Designing a minibinder against a DUF1905 protein

The target, a DUF1905 domain-containing protein from Bacteroidota: MTDILLIDAVLPVQKFEGKGGWTYVALPTVAQNPRNPFGWLQVKGSIDSYQLSRYKLMPMGNGHLFLPLKAELRKQIKKQVGDSVHVQLFLDESPFSIPFEFTECLALDSFAEKVFYNLNESQQETFIKWIFSAKNEDIRVERMAQTLKDLTNGLGKPSR

The starting binder, 88 residues long: DEFEEFAERVKRDNVRFALENYPDISYRELRREVRLLMRSYVFLAKHGGEPPDFGDISDEELEELEREVAELWRSLPDVREIAREILQ

The two are predicted to dock like this:
Amino acid sequence: MTDILLIDAVLPVQKFEGKGGWTYVALPTVAQNPRNPFGWLQVKGSIDSYQLSRYKLMPMGNGHLFLPLKAELRKQIKKQVGDSVHVQLFLDESPFSIPFEFTECLALDSFAEKVFYNLNESQQETFIKWIFSAKNEDIRVERMAQTLKDLTNGLGKPSR
Amino acid sequence: DEFEEFAERVKRDNVRFALENYPDISYRELRREVRLLMRSYVFLAKHGGEPPDFGDISDEELEELEREVAELWRSLPDVREIAREILQ
């Protein structure tokens, strides 16, 4: 077990009030990642009973990061602003995976396939997340087709 | 407003962070990535803490998000100006 522990602490659930606001946990002992020029950090671990993987911590200023708490997570652990949560996070260096459905799609268009595999990981992930975050199969097919067009036009991100 | 103050602080801090760790970063790459970070905060504010995940977002919602990001971006200090302040 060679996971790098980042934090293991009981921390308050907070709310940023600006605009619509968001629920989060500040991580005062977790520094921004110098290997990413924009400082976010990918983690795995847990918040109480909720398991996290490939979850992104975001900069909050002054070199510190925060953990945004999505509604599904809050509902599962039954926590709200003002409550405490046990946060245990490790660095997550796992690469993203390209779904087989999309690799089959790329195989049909050799030019788009070549362009896609020449993209960096961040660009590849952006396309993949856009395509597969659609739960409706017909929408996913449309997004894959649009991705092939975007790649053929030399774009490194979805035109949407 | 509290969101714009937050956004400006984080924008300035992340330009500094990027220049300190990647002094040869191009302006185009710096601007692009900082703008994407601002988009993430607009998304968080619109969705109460949902991390940016462009799942089944309608085209209409995406267009609205991009309009709000453009408005925020225009209200914030220019990246070149921030960089000059840091590098002098």

The site combines target strands bearing Phe16, Trp22, Met58 and Phe66 with loops bearing Pro34, Pro37, Phe38 and Met60. The binder meets it mainly with its first two helices. All structures and binding effects here are predicted, not measured. Mutated residues are always the binder's, and the residues they touch are the target's.

1. Q: Asn21 in helix 1 rests on target Pro34, and Glu29 in helix 2 grazes Phe38. What does N21I/E29A do? A: Computed binding goes down sharply from the start. The mutant has no reliable pose, and these light contacts do not explain why.

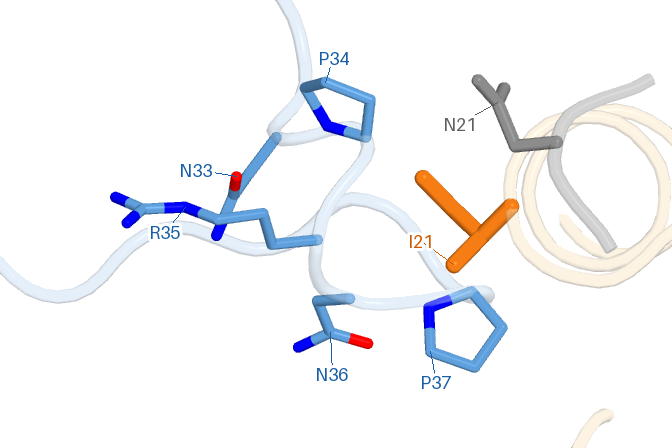
N21I overlaid on the earlier pose near target Pro34 and Arg35, with old side chains gray, new ones orange and the target blue. In every panel, a dashed line is a polar contact in that particular model; the discussion ignores those that don't recur across predictions.

2. Q: Arg9 grazes target Met60, while Tyr41 in helix 2 packs against Met58 and Phe66 and hydrogen-bonds to the Pro59 backbone. What about R9M/Y41L? A: Computed binding goes far down. Met9 skims Met60 and Gly61, and Leu41 hardly reaches Met58. Losing tyrosine's ring and hydroxyl is the likely cost.

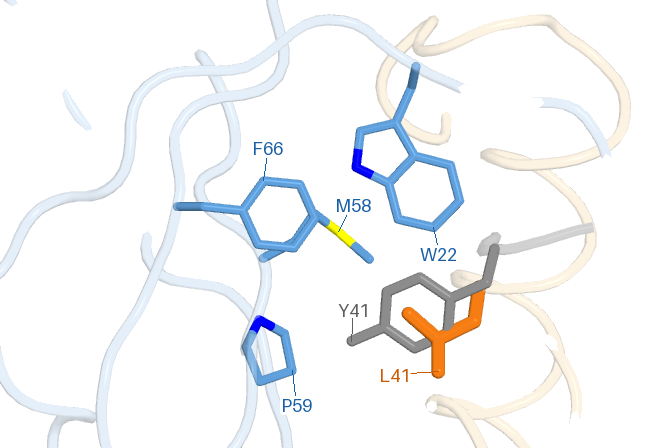
Y41L beside target Met58, Pro59 and Phe66.

3. Q: In helix 1, Phe3 touches target Phe16, Gly18, Lys19 and Trp22, and Phe17 lies along the Gln32 to Gly39 loop. How does F3M/F17M fare? A: Computed binding goes up, making this the running best. Met3 keeps the same partners, and Met17 retains Gln32 and Pro34. Binder Asn14 and Ala18 now meet target Phe38, so the slimmer methionine may let that loop settle closer.

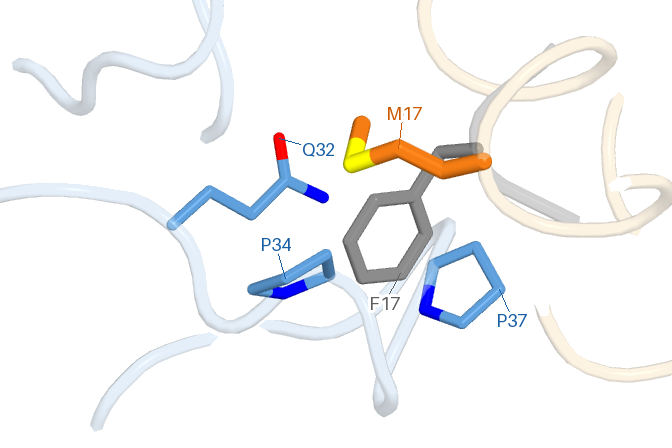
F17M near target Gln32, Pro34 and Pro37, with the old binder overlaid on the new pose.

4. Q: Glu33 touches target Phe38; Leu44 sits against Trp22, Met58, Phe66 and Pro68; Glu50 meets Lys70; and Ile57 brushes Arg160. What follows from E33D/L44V/E50K/I57L? A: Computed binding goes down steeply, with no dependable pose. Valine may underfill the hydrophobic patch, and Lys50 may repel target Lys70.

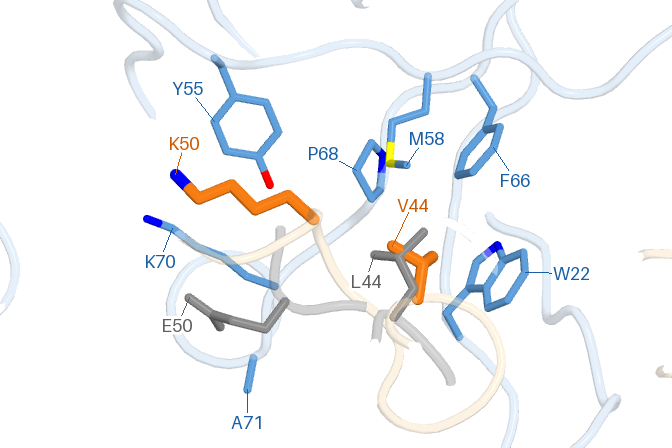
L44V and E50K overlaid on the earlier pose near target Trp22, Phe66 and Lys70.

5. Q: Met3 touches the target's Phe16 and Trp22 patch, and Lys11 has no steady partner. In the loop after helix 2, Pro51 meets Tyr55 and Lys70, and Asp56 pairs with Arg160. What does M3F/K11M/P51F/D56R bring? A: Up goes computed binding, and all four mutations join the running best. Phe3 keeps the same contacts, Met11 makes no steady ones, and Arg56 gives up the salt bridge. Phe51 reaches target Trp40, Lys56 and Met58, a plausible but unisolated source of the gain.

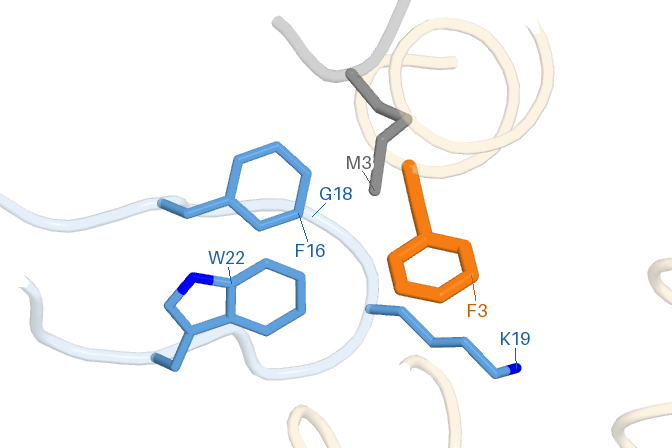
M3F beside target Phe16, Gly18, Lys19 and Trp22.

6. Q: Phe3 lies against target Phe16 and Trp22, and Met17 against Gln32 and Pro34. What happens with F3R/M17I? A: Computed binding goes down heavily, and the pose moves. Arg3 holds only Lys19, while Ile17 just grazes Gln32. A charged side chain probably suits the aromatic patch poorly.

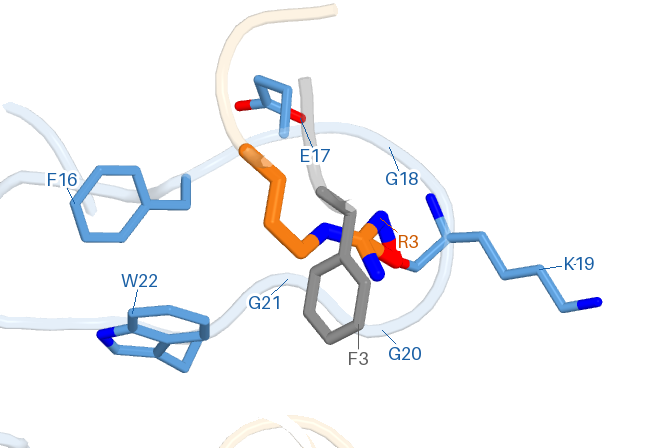
F3R beside target Phe16, Lys19 and Trp22.

7. Q: Leu37 in helix 2 touches target Phe38, and Glu50 touches Lys70. How does L37I/E50D compare? A: Computed binding goes down. Ile37 adds Pro59 and Asp50 bonds to the Ala71 backbone, but binder Asn14 loses its hydrogen bond to the target's Phe38 backbone. That loss may outweigh the additions.

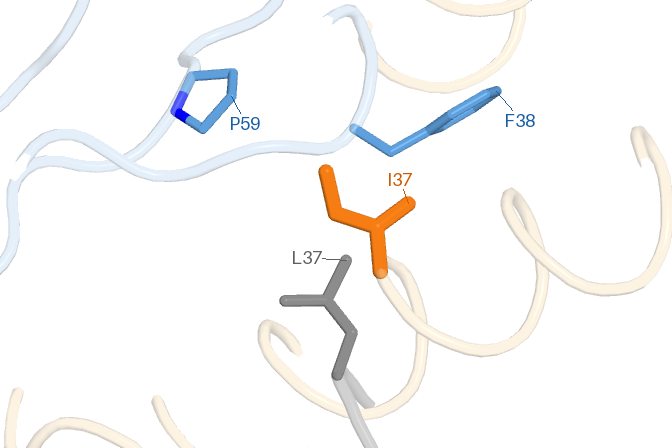
L37I beside target Phe38 and Pro59.

8. Q: Met17 meets target Gln32 and Pro34, and Ala18 meets Pro37 and Phe38. What comes of M17F/A18M? A: Here computed binding goes down. Phe17 touches more of the loop and Met18 keeps its partners, but the pose shifts and binder Asn14 and Asn21 lose hydrogen bonds to the target backbone. The added bulk may crowd the loop.

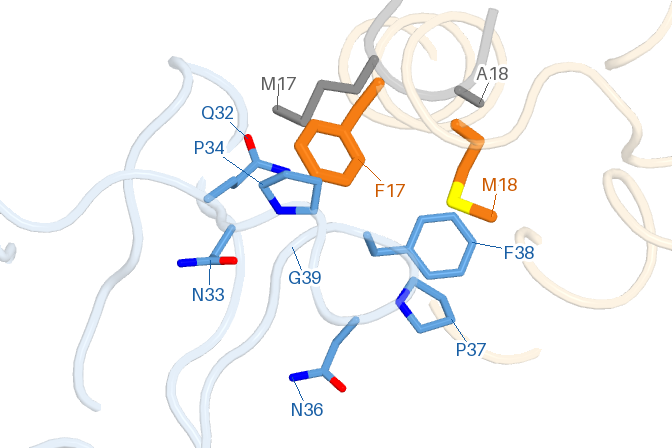
M17F and A18M beside target Gln32, Pro34, Pro37 and Phe38.

9. Q: Tyr22, just after helix 1, bonds to the target's Arg35 backbone and rests on Pro37. Arg32 grazes Gly154, Leu36 touches Lys157, and Gly55 bonds to Ser133. What about Y22M/R32E/L36F/G55I? A: The mutant's computed binding goes down. Met22 keeps only Pro37, Phe36 meets Gln123, and Glu32 and Ile55 have no steady partners. The lost hydrogen bonds may be responsible.

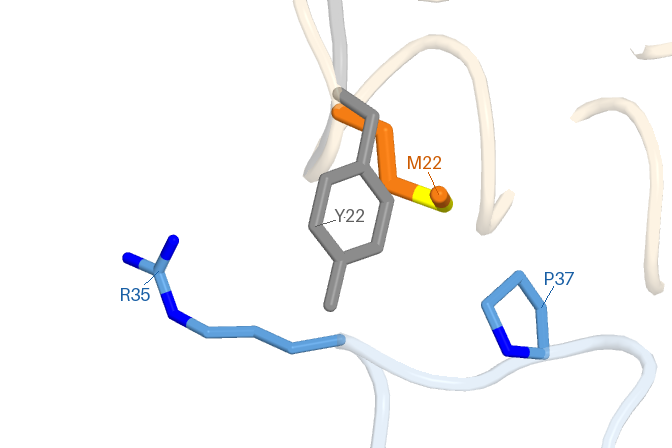
Y22M near target Arg35 and Pro37, with the old binder overlaid on the new pose.

10. Q: Glu33 and Leu37, a helical turn apart, both touch target Phe38. What does E33L/L37M do? A: Computed binding goes up, and both mutations enter the running best. Each still meets Phe38, and Met37 adds Pro59. Uncharged packing around the ring may help; reaching Pro59 seems insufficient alone, since Ile37 does that too.

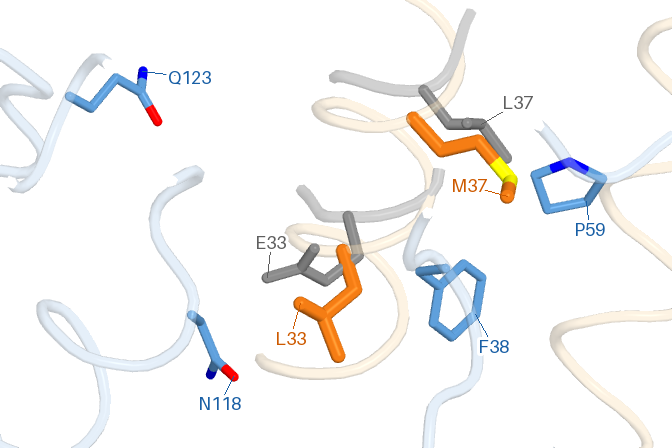
E33L and L37M beside target Phe38 and Pro59.

11. Q: Leu33 touches target Phe38, and Phe51 touches Trp40, Lys56 and Met58; Leu36 and Leu62 have no steady partners. How does L33D/L36F/F51R/L62F fare? A: Computed binding goes far down, with a shifted pose. Asp33 bonds to Gln123 and Phe36 reaches Trp40, but Arg51 loses Met58 and sits near target Lys56 and Lys129. Repulsion between these positive charges probably contributes.

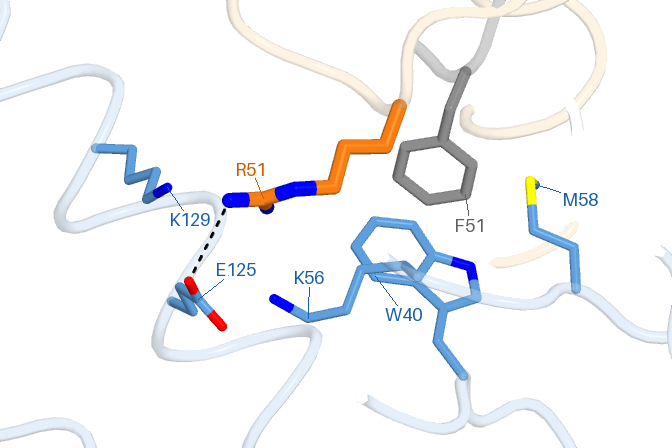
F51R beside target Trp40, Lys56, Met58 and Lys129.

12. Q: Val34 in helix 2 rests on target Phe38, and Phe51 on Trp40, Lys56 and Met58. What follows from V34K/F51Y? A: Computed binding goes down sharply. Lys34 only brushes Phe38, binder Leu30 loses it, and Tyr51 loses Met58. Both changes add polarity where nonpolar packing seems preferred.

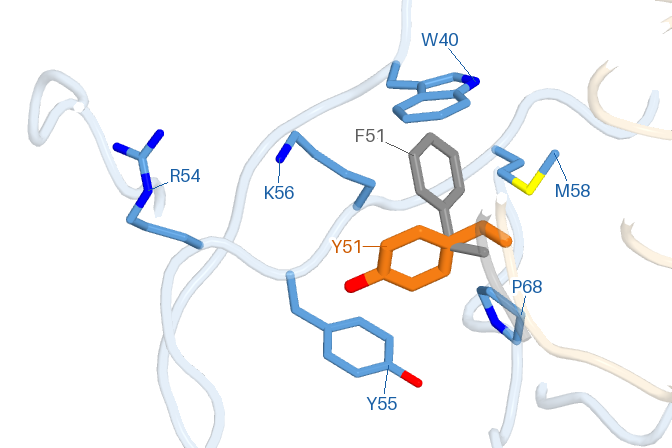
F51Y beside target Trp40, Lys56 and Met58.

13. Q: Phe3 covers target Phe16 and Trp22, Arg9 bonds to the Met60 backbone, Met17 meets Gln32 and Pro34, and Arg32 has no steady partner. What about F3E/R9L/M17K/R32P? A: Computed binding goes down steeply, and no trustworthy pose emerges. Charges replace two nonpolar contacts and proline may disrupt helix 2, so several causes are plausible.

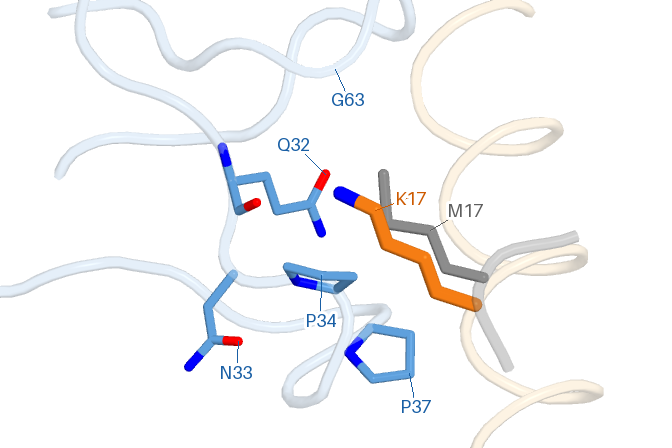
M17K overlaid on the earlier pose near target Gln32, Pro34 and Pro37.

14. Q: Val34 touches target Phe38, and Leu44 touches Trp22, Met58, Phe66 and Pro68. What happens with V34T/L44Q? A: Down goes computed binding, by a wide margin, leaving the pose uncertain. The sizes change little, so burying polar groups against hydrophobic surfaces is the likely penalty.

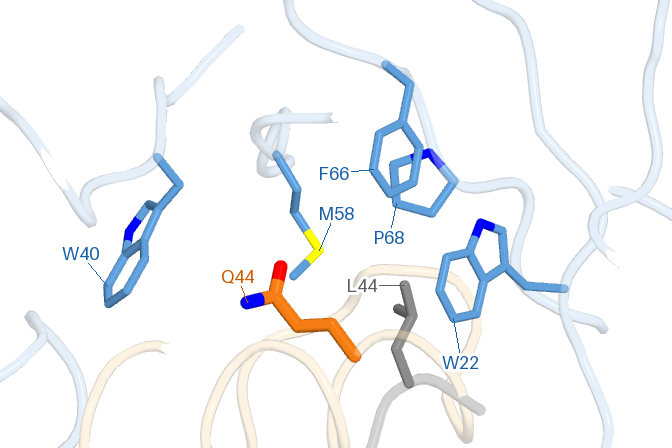
L44Q overlaid on the earlier pose near target Trp22, Met58 and Phe66.

15. Q: Arg32 has no steady partner, and Leu33 touches target Phe38. What does R32K/L33Q bring? A: Computed binding holds about level, and the running best stays. Lys32 forms a salt bridge with Glu113, and Gln33 touches Phe38 and Phe100. Position 33 apparently tolerates a neutral polar residue, unless the salt bridge masks a cost.

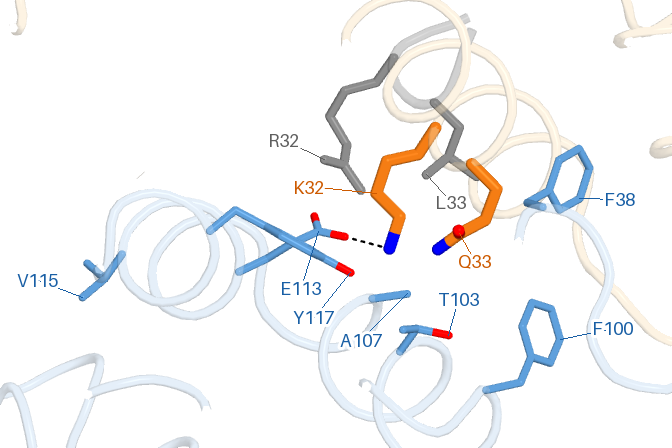
R32K and L33Q beside target Phe38, Phe100 and Glu113.

16. Q: Phe3 meets target Phe16 and Trp22, Arg9 and Val10 meet Met60 and Gly61, and Phe51 meets Trp40, Lys56 and Met58. How does F3W/R9S/V10T/F51D compare? A: Computed binding goes down heavily, without a reliable pose. Aspartate probably cannot replace the ring's packing, though any of the four mutations could contribute.

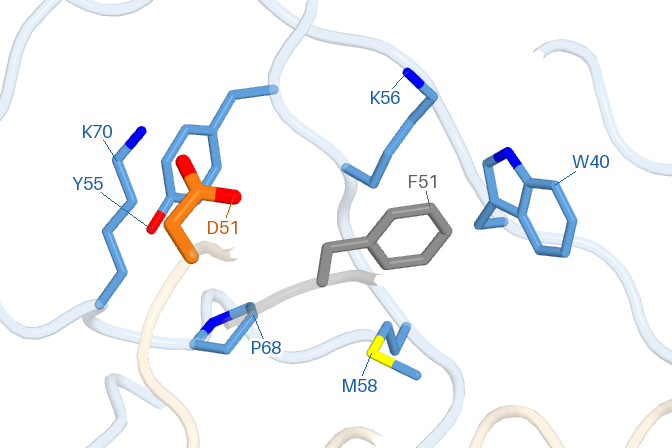
F51D overlaid on the earlier pose near target Trp40, Lys56 and Met58.

17. Q: Leu36 has no steady partner, and Ala45 in helix 2 touches target Lys19 and Trp22. What comes of L36I/A45W? A: Computed binding goes down. Ile36 still lacks a partner, while Trp45 spreads along the target from Phe16 to Trp22. Binder Phe3 loses target Gly18 and Lys19, suggesting that the two rings compete for room.

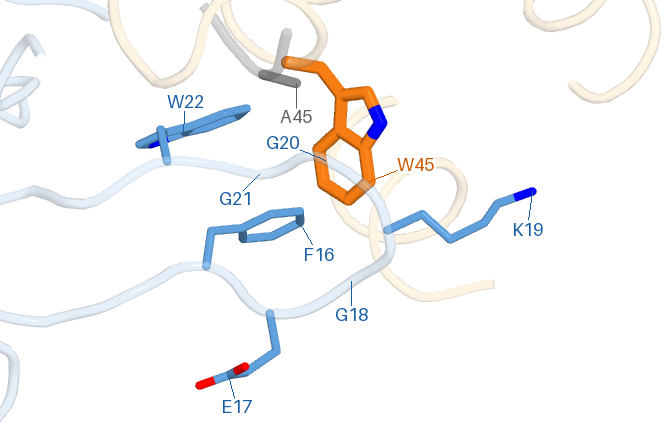
A45W beside target Phe16, Gly18, Lys19 and Trp22.

18. Q: Asn21 bonds to the target's Pro34 backbone, and Tyr41 bonds to the Pro59 backbone while packing against Met58 and Phe66. What does N21Y/Y41M do? A: Computed binding goes far down, and the binder shifts. Tyr21 still touches Pro34 and Arg35, but Met41 keeps only Met58. Both hydrogen bonds vanish, which likely loosens the fit.

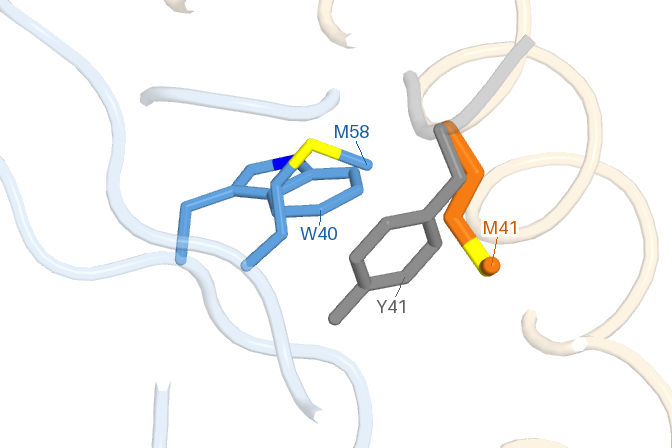
Y41M near target Trp40 and Met58, with the old binder overlaid on the new pose.

The overall best is mutant 10, carrying K11M/F17M/E33L/L37M/P51F/D56R. Its computed binding is far above the start, and its interface is confidently predicted.

Its sequence: DEFEEFAERVMRDNVRMALENYPDISYRELRRLVRLMMRSYVFLAKHGGEFPDFGRISDEELEELEREVAELWRSLPDVREIAREILQ

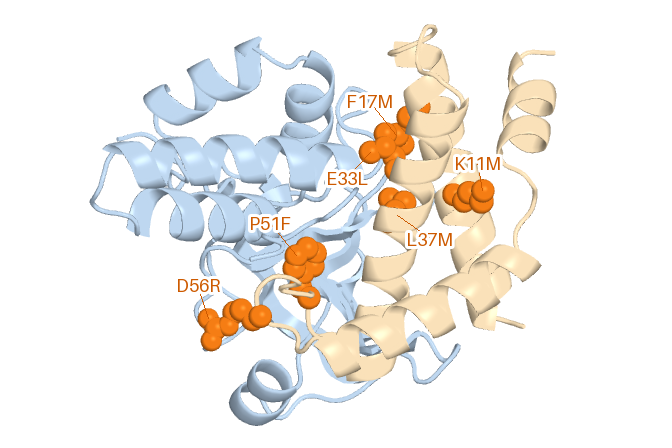
The final complex, with the target pale blue, the binder pale orange and changed side chains as orange spheres.

What does this target want? With the caution that every mutant combines changes, the predictions favor nonpolar packing: binder Phe3 and Phe6 on target Phe16 and Trp22, Leu44 on Trp22, Met58 and Phe66, and Phe51 on Trp40 and Met58. Around target Phe38 and its loop, they favor binder Met17, a small Ala18, Val34, Met37 and an uncharged residue at 33. Binder Asn14, Asn21, Tyr22 and especially Tyr41 appear worth keeping for their hydrogen bonds to the target backbone. The predictions disfavor charge at binder positions 3, 17 and 51, polar side chains at 34 and 44, and extra bulk at 18 and 45, even when it adds contacts.